# Substitutions in a minibinder against an MmcQ/YjbR family protein

The target was an MmcQ/YjbR family DNA-binding protein from an Actinomycetota bacterium.

Target sequence: MVSWSEVEGIIATFRTCVPVAGDRREWCVNKKAIAWDRPLSQRDLKALGDQAPRGEVMAVHLPDVMIRDAWVQTVPGPCFVSPHFANYPAVLVDLEKADLQLVTELLNESYEYLLTR

Starting binder sequence: SRAGRILDELSAAMAQAEDLAELNEVVRRFRERYPEEFADSAFIDQALDIYVKFLMQILERQRAQ

Here is the predicted structure of the unmutated complex.
């Protein structure tokens, strides 16, 4: 289980990562979203059924859809995708199932990618 | 086949990656060099299978410390 405070702690180590003003947590690097609070919609809940996460969901921007799918296949409990994200290069993370090492690795991956773009 | 040779090259390059940044640099380089293959869904499925194997190895190494 990973809290938003732990996410914020990791993000605070990134020199160029800044929060985006808004109703929900979002951070950017070079004006591109790295991660954001992404609650599941009713459409997401219908698509996922009984396996839908019950808690907090974070989206993390990744280099491409193939790499996103690799994370979903490698860590299928906490990492998932919904139909809305099928063609968008982001992974959804169930923060209840995730551990701090996974979230750190995903955020570092995204930061390194976005930092050089 | 051409696609098979490219997948063999991809696998060999990924095998040299020591971390995720290097692994993703291999993907970026091959996408740039072989854009037609990386637009093909069958090729992408095979590239994904190769990537997952090396991703798992890197994650396991990092966690085994």
């Amino acid at each position: 289980m990973v809290s938003w405070s732990e996410v914020e702690g990791i993000i605070a180590t990134f020199r160029t990562c800044v929060p985006v003003a808004g109703d929900r947590r979002e951070w950017c690097v070079n004006k591109k979203a790295i991660a954001w609070d992404r609650p599941l919609s009713q459409r997401d809940l219908k698509a996922l059924g009984d396996q839908a996460p019950r808690g907090e969901v974070m989206a993390v921007h990744l280099p491409d859809v193939m790499i996103r799918d690799a994370w979903v296949q490698t860590v299928p409990g906490p990492c998932f995708v919904s139909p809305h994200f099928a063609n968008y290069p982001a992974v959804l993370v169930d923060l209840e199932k995730a551990d701090l090492q996974l979230v750190t690795e995903l955020l570092n991956e995204s930061y390194e990618y976005l930092l050089t773009r | 086949s051409r696609a098979g040779r490219i997948l063999d090259e991809l696998s060999a390059a990924m095998a040299q990656a020591e971390d995720l940044a290097e692994l993703n640099e291999v993907v970026r380089r091959f996408r740039e060099r072989y854009p037609e293959e990386f637009a093909d869904s069958a090729f992408i499925d095979q590239a994904l299978d190769i990537y997952v194997k090396f991703l798992m190895q890197i994650l396991e190494r990092q966690r085994a410390q």

All structures and binding effects described here were computed, and none was tested by experiment.

## 1. L59Q

L59Q was predicted to impair binding severely. Leu59, in the binder's fourth helix, had rested against target Trp71, whereas the glutamine candidate had no reliable placement on the target. A polar amide was probably a poor partner for that aromatic surface.

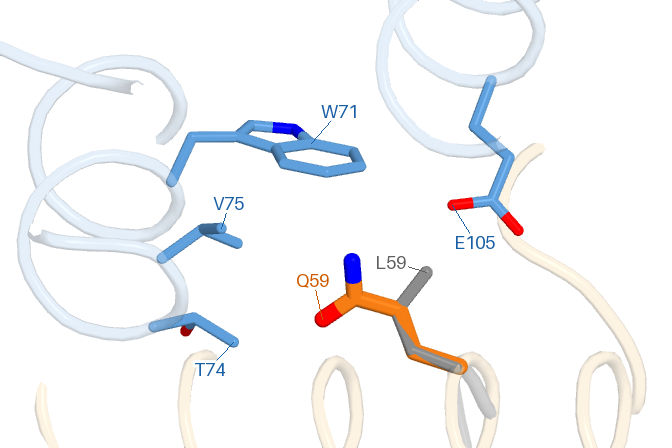
L59Q is overlaid on the earlier pose near target Trp71 and Glu105, with the old side chain gray, the new one orange and target residues blue. Here and below, any dashes link polar atoms that lie close in one sampled model; the discussion ignores those that don't recur across predictions.

## 2. R31H

R31H brought a large predicted loss. Arg31, in the binder's second helix, had formed a salt bridge with Asp64 in a target loop. Histidine is shorter and mostly uncharged, which may explain why no dependable complex emerged.

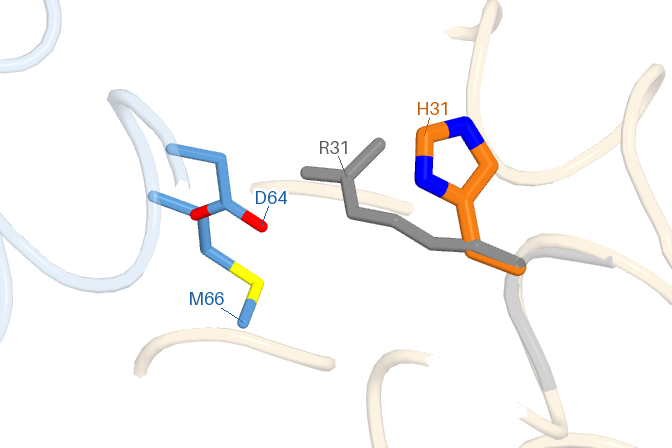
R31H is overlaid on the earlier pose beside target Asp64 and Met66.

## 3. I44V+Y51W

Predicted affinity was far lower with I44V+Y51W. In the fourth helix, binder Ile44 had touched target Met66, while Tyr51 covered Met66, Ile67 and Ala70. The candidate's position was uncertain. Tryptophan may have been too bulky, but this pair alone could not show which substitution was responsible.

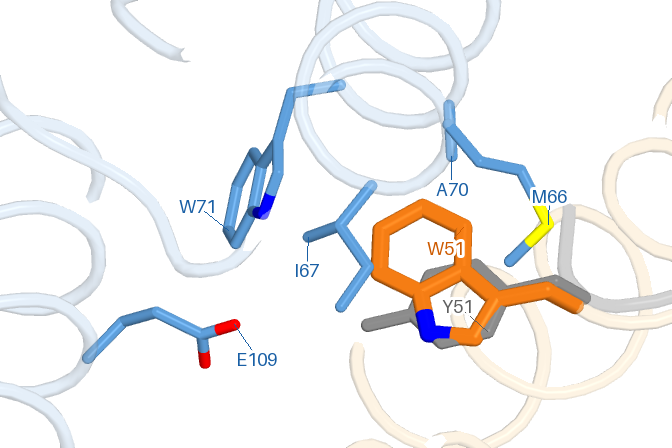
Y51W is superimposed on the earlier pose near target Met66, Ile67 and Ala70.

## 4. R31M+F38Y

R31M+F38Y gave a steep predicted loss and no trustworthy binding mode. Methionine could not reproduce binder Arg31's salt bridge to target Asp64, while Phe38, in the third helix, had made no consistent target contact. Loss of the charge fitted the histidine result, although F38Y might have contributed.

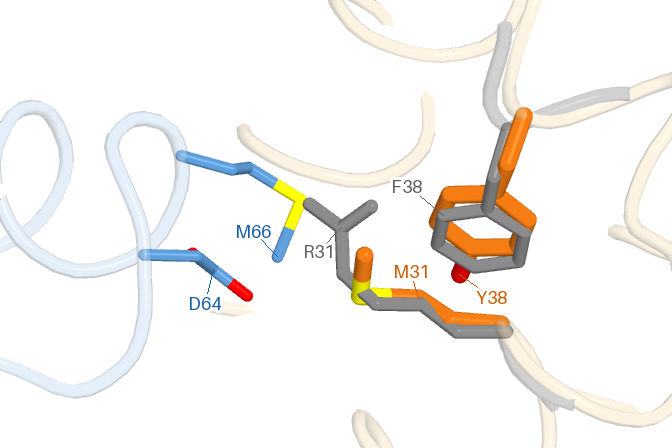
R31M+F38Y is overlaid on the earlier pose, with target Asp64 and Met66 drawn.

## 5. V27W+Q62N

V27W+Q62N was predicted to weaken binding greatly. Binder Val27, in the second helix, had sat against target Met66, and Gln62, in the fourth, had only grazed Gln101 and Glu105. No convincing complex formed. Crowding by tryptophan was plausible, but neither substitution was tried alone.

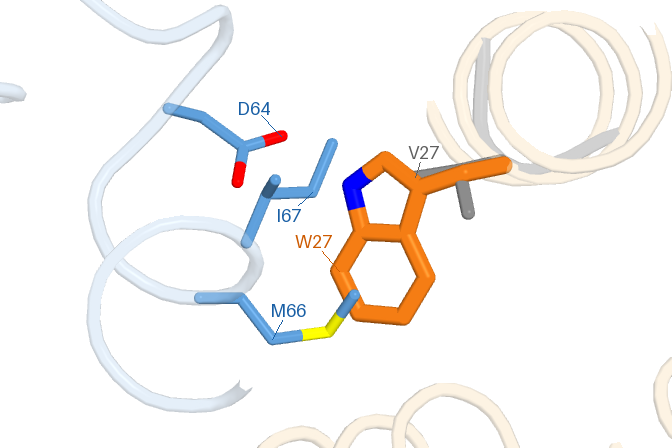
V27W is superimposed on the earlier pose near target Asp64, Met66 and Ile67.

## 6. L20Y

With L20Y, predicted affinity fell sharply. Like the leucine it replaced in the second helix, binder Tyr20 touched target Trp71. It also reached Glu109, and binder Leu59 gained contact with Glu105. These added contacts did not explain the loss.

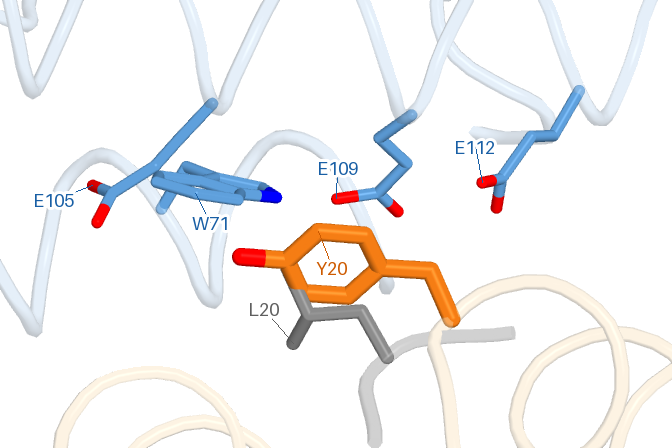
L20Y is shown with target Trp71, Glu105, Glu109 and Glu112.

## 7. S11D+V52I

S11D+V52I produced a predicted gain and replaced the starting design as the incumbent. Binder position 11, in the first helix, had no lasting target contact before or after. In the fourth helix, Ile52 met target Ala70 and Gln73, as valine had. Its extra carbon may have filled the space better, but the gain could not be assigned to either substitution.

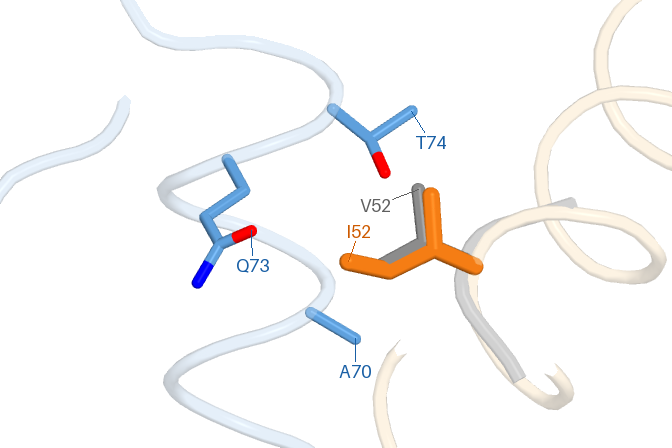
V52I is shown beside target Ala70, Gln73 and Thr74.

## 8. Q62R

Q62R left predicted affinity essentially unchanged, so the incumbent stayed. Binder Arg62 only brushed target Gln101 and Glu105, like the glutamine before it. Placing a positive charge near a glutamate was not enough to create a salt bridge.

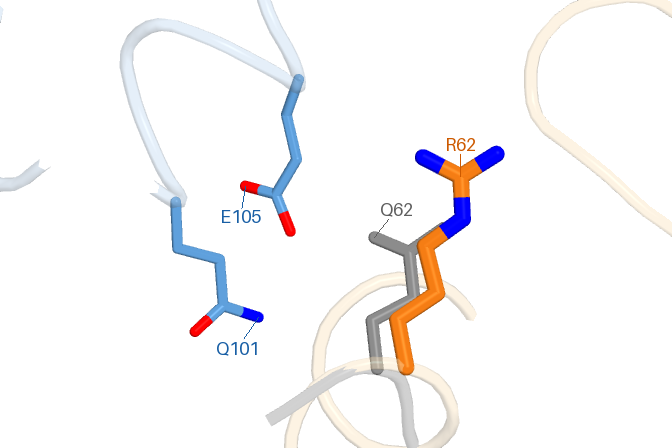
Q62R is shown near target Gln101 and Glu105.

## 9. Q62E

Q62E caused a large predicted loss. Binder Gln62 had made only marginal contact, yet the glutamate candidate could not be placed reliably. Repulsion from target Glu105 was a reasonable inference, since both neutral glutamine and positive arginine were tolerated.

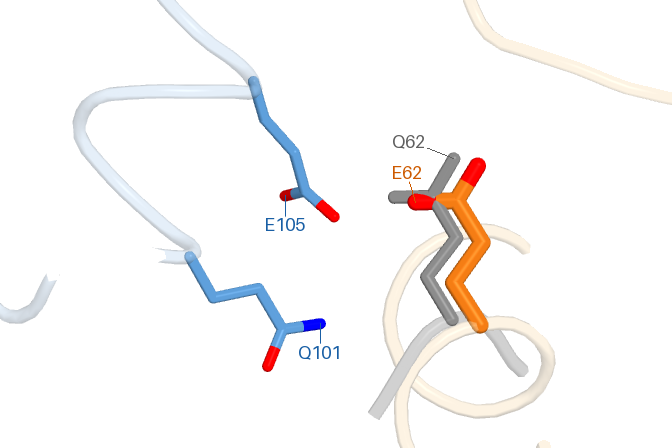
Q62E is overlaid on the earlier pose near target Gln101 and Glu105.

## 10. N24E

N24E was predicted to impair binding. Binder Asn24, in the second helix, had hydrogen-bonded to target Glu109. Glu24 instead lay against Pro63, while binder Val27 gained contact with Ile67. Exchanging a hydrogen-bond donor for a negative charge near Glu109 probably outweighed that new packing.

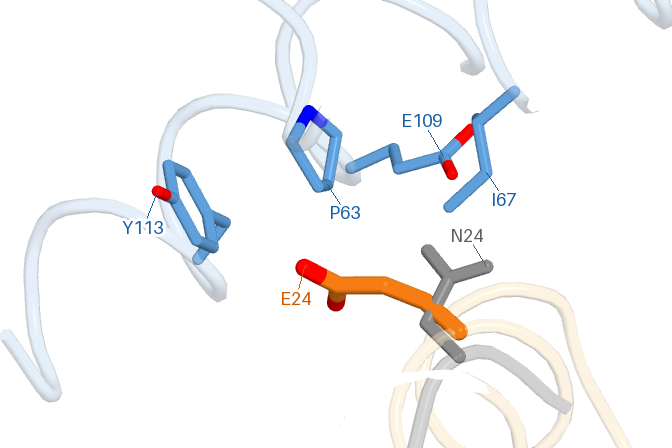
N24E is shown with target Pro63, Ile67, Glu109 and Tyr113.

## 11. Y51R+R63H

Predicted affinity was much lower for Y51R+R63H, whose position on the target was unresolved. Binder Tyr51 had covered target Met66, Ile67 and Ala70, whereas Arg63, late in the fourth helix, had only skimmed Gln101. Arginine seemed ill suited to the nonpolar patch, although the two effects were not separated.

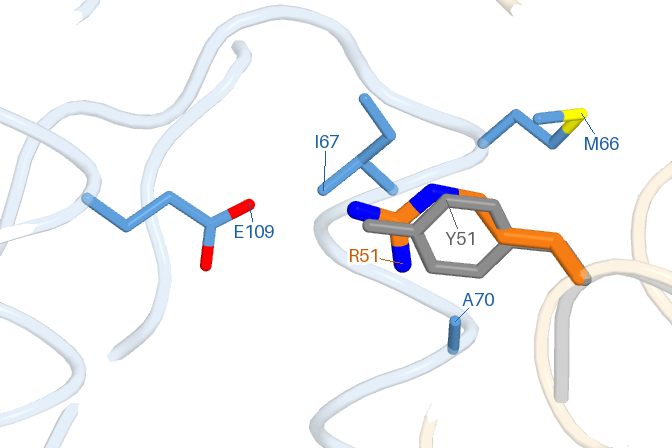
Y51R is superimposed on the earlier pose near target Met66, Ile67, Ala70 and Glu109.

## 12. I44V

I44V alone was predicted to improve binding, and this candidate became the incumbent. Binder Val44 kept the contact with target Met66. Elsewhere, binder Asn24 and Val27 gained contact with Ile67, and Leu59 with Glu105. The smaller side chain may have let the helices settle closer to the target. This result also pointed to Y51W as the likelier problem in candidate 3, though that candidate lacked S11D+V52I.

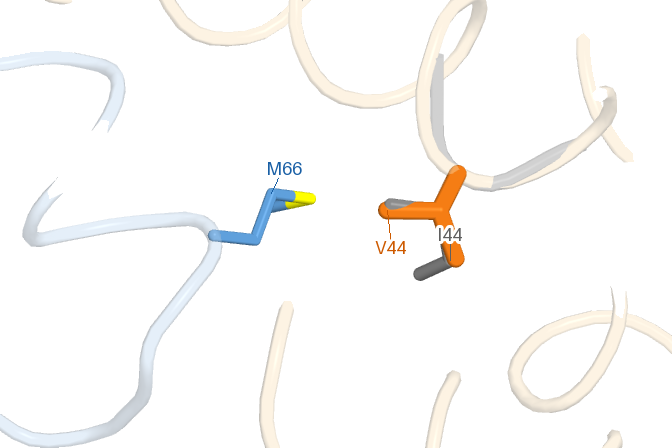
I44V is shown beside target Met66.

## 13. L55P

L55P led to a severe predicted loss, with no credible bound arrangement. Binder Leu55 had lain against target Ala70 and Trp71 from within the fourth helix. Proline lacks a backbone hydrogen-bond donor and probably distorted this helix, which carried much of the interface.

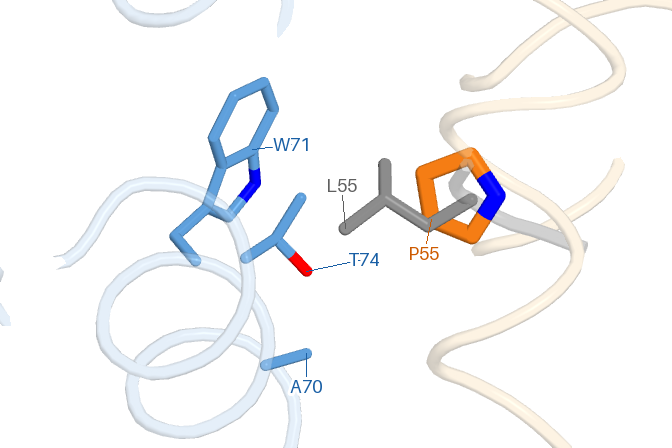
L55P is overlaid on the earlier pose near target Ala70, Trp71 and Thr74.

## 14. L55M

Predicted affinity was higher with L55M, which was carried into the new incumbent. Binder Met55 retained leucine's contacts with target Ala70 and Trp71, while Ile52 and Met56 gained contact with Thr74. Methionine is nonpolar, flexible and compatible with a helix, so it may have allowed a closer fit along this face.

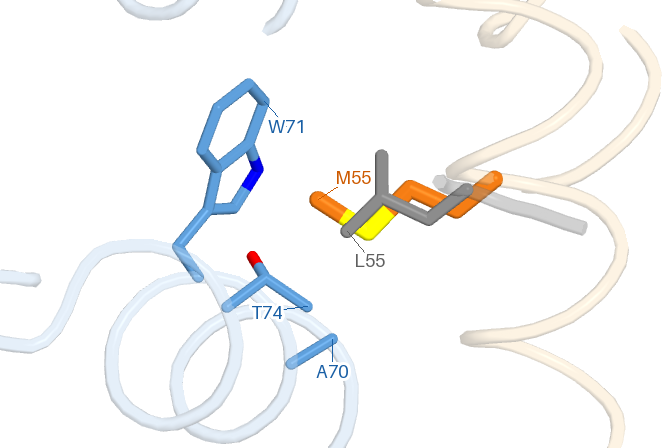
L55M is shown with target Ala70, Trp71 and Thr74.

## 15. R28K+Y51F

R28K+Y51F was predicted to impair binding heavily. In the binder's second helix, Lys28 lost arginine's faint contact with target Arg117. Phe51 still covered Met66, Ile67 and Ala70, but lacked the hydrogen bond that Tyr51 made to Glu109 in the incumbent. Binder Val27 also lost its packing against Ile67, and Arg31 its packing against Asp64. The missing hydroxyl was a plausible cause, but R28K could not be excluded.

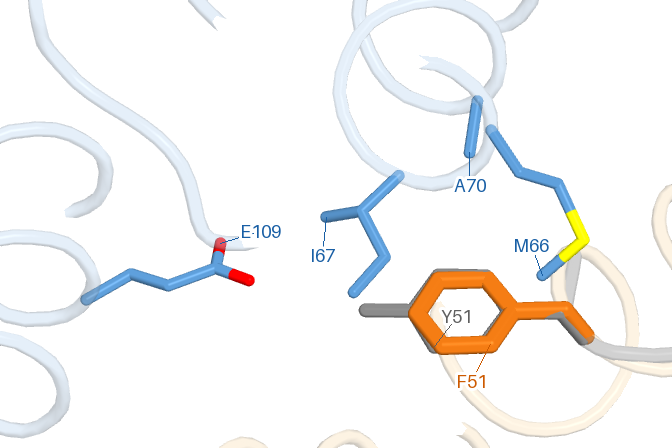
Y51F is shown with target Met66, Ile67, Ala70 and Glu109.

## 16. L59F

L59F resulted in a predicted loss. Binder Leu59 had touched target Trp71 and Glu105, whereas Phe59 kept only Trp71. Binder Leu20 gained contact with Trp71, but Asn24 lost Pro63, and Arg63 lost both its packing against Gln101 and its salt bridge to Glu105. The rigid ring may have shifted the binder. Together with L59Q, this suggested that both shape and nonpolar character mattered here.

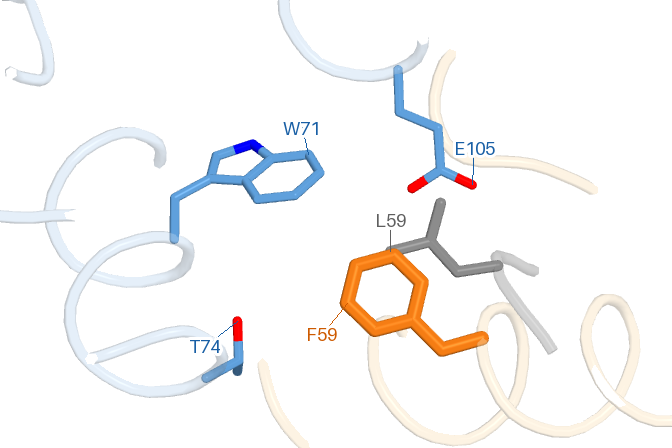
L59F is shown near target Trp71, Thr74 and Glu105.

## The final design

The best design was candidate 14, carrying S11D+I44V+V52I+L55M. Its predicted affinity was far higher than that of the starting binder, and its interface was modeled with confidence.

Final binder sequence: SRAGRILDELDAAMAQAEDLAELNEVVRRFRERYPEEFADSAFVDQALDIYIKFMMQILERQRAQ

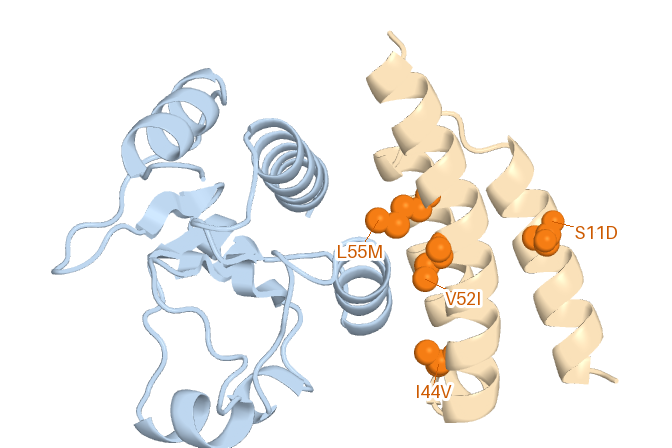
The whole final complex is shown with the target pale blue, the binder pale orange and the side chains that differ from the start as orange spheres.

## What the predictions favored

The predictions favored close nonpolar packing along the target helix bearing Met66, Ile67, Ala70, Trp71 and Thr74. Binder Val27, Val44, Leu48, Ile52, Met55, Met56 and Leu59 supplied aliphatic side chains, while Tyr51 provided a ring for the same patch and a hydroxyl for target Glu109. The predicted gains came with modest changes, notably the smaller valine at 44 and the flexible methionine at 55.

Around this core, the preferred design complemented the target's acidic residues. Binder Arg31 formed a salt bridge with Asp64, Arg63 formed one with Glu105, and Asn24 hydrogen-bonded to Glu109.

The predictions argued against negative charge at binder positions 24 and 62, losing the positive charge at 31, proline at 55, tyrosine at 20, and glutamine or phenylalanine at 59. Tryptophan at 27 and replacements for Tyr51 also looked unfavorable, although that evidence came only from paired substitutions.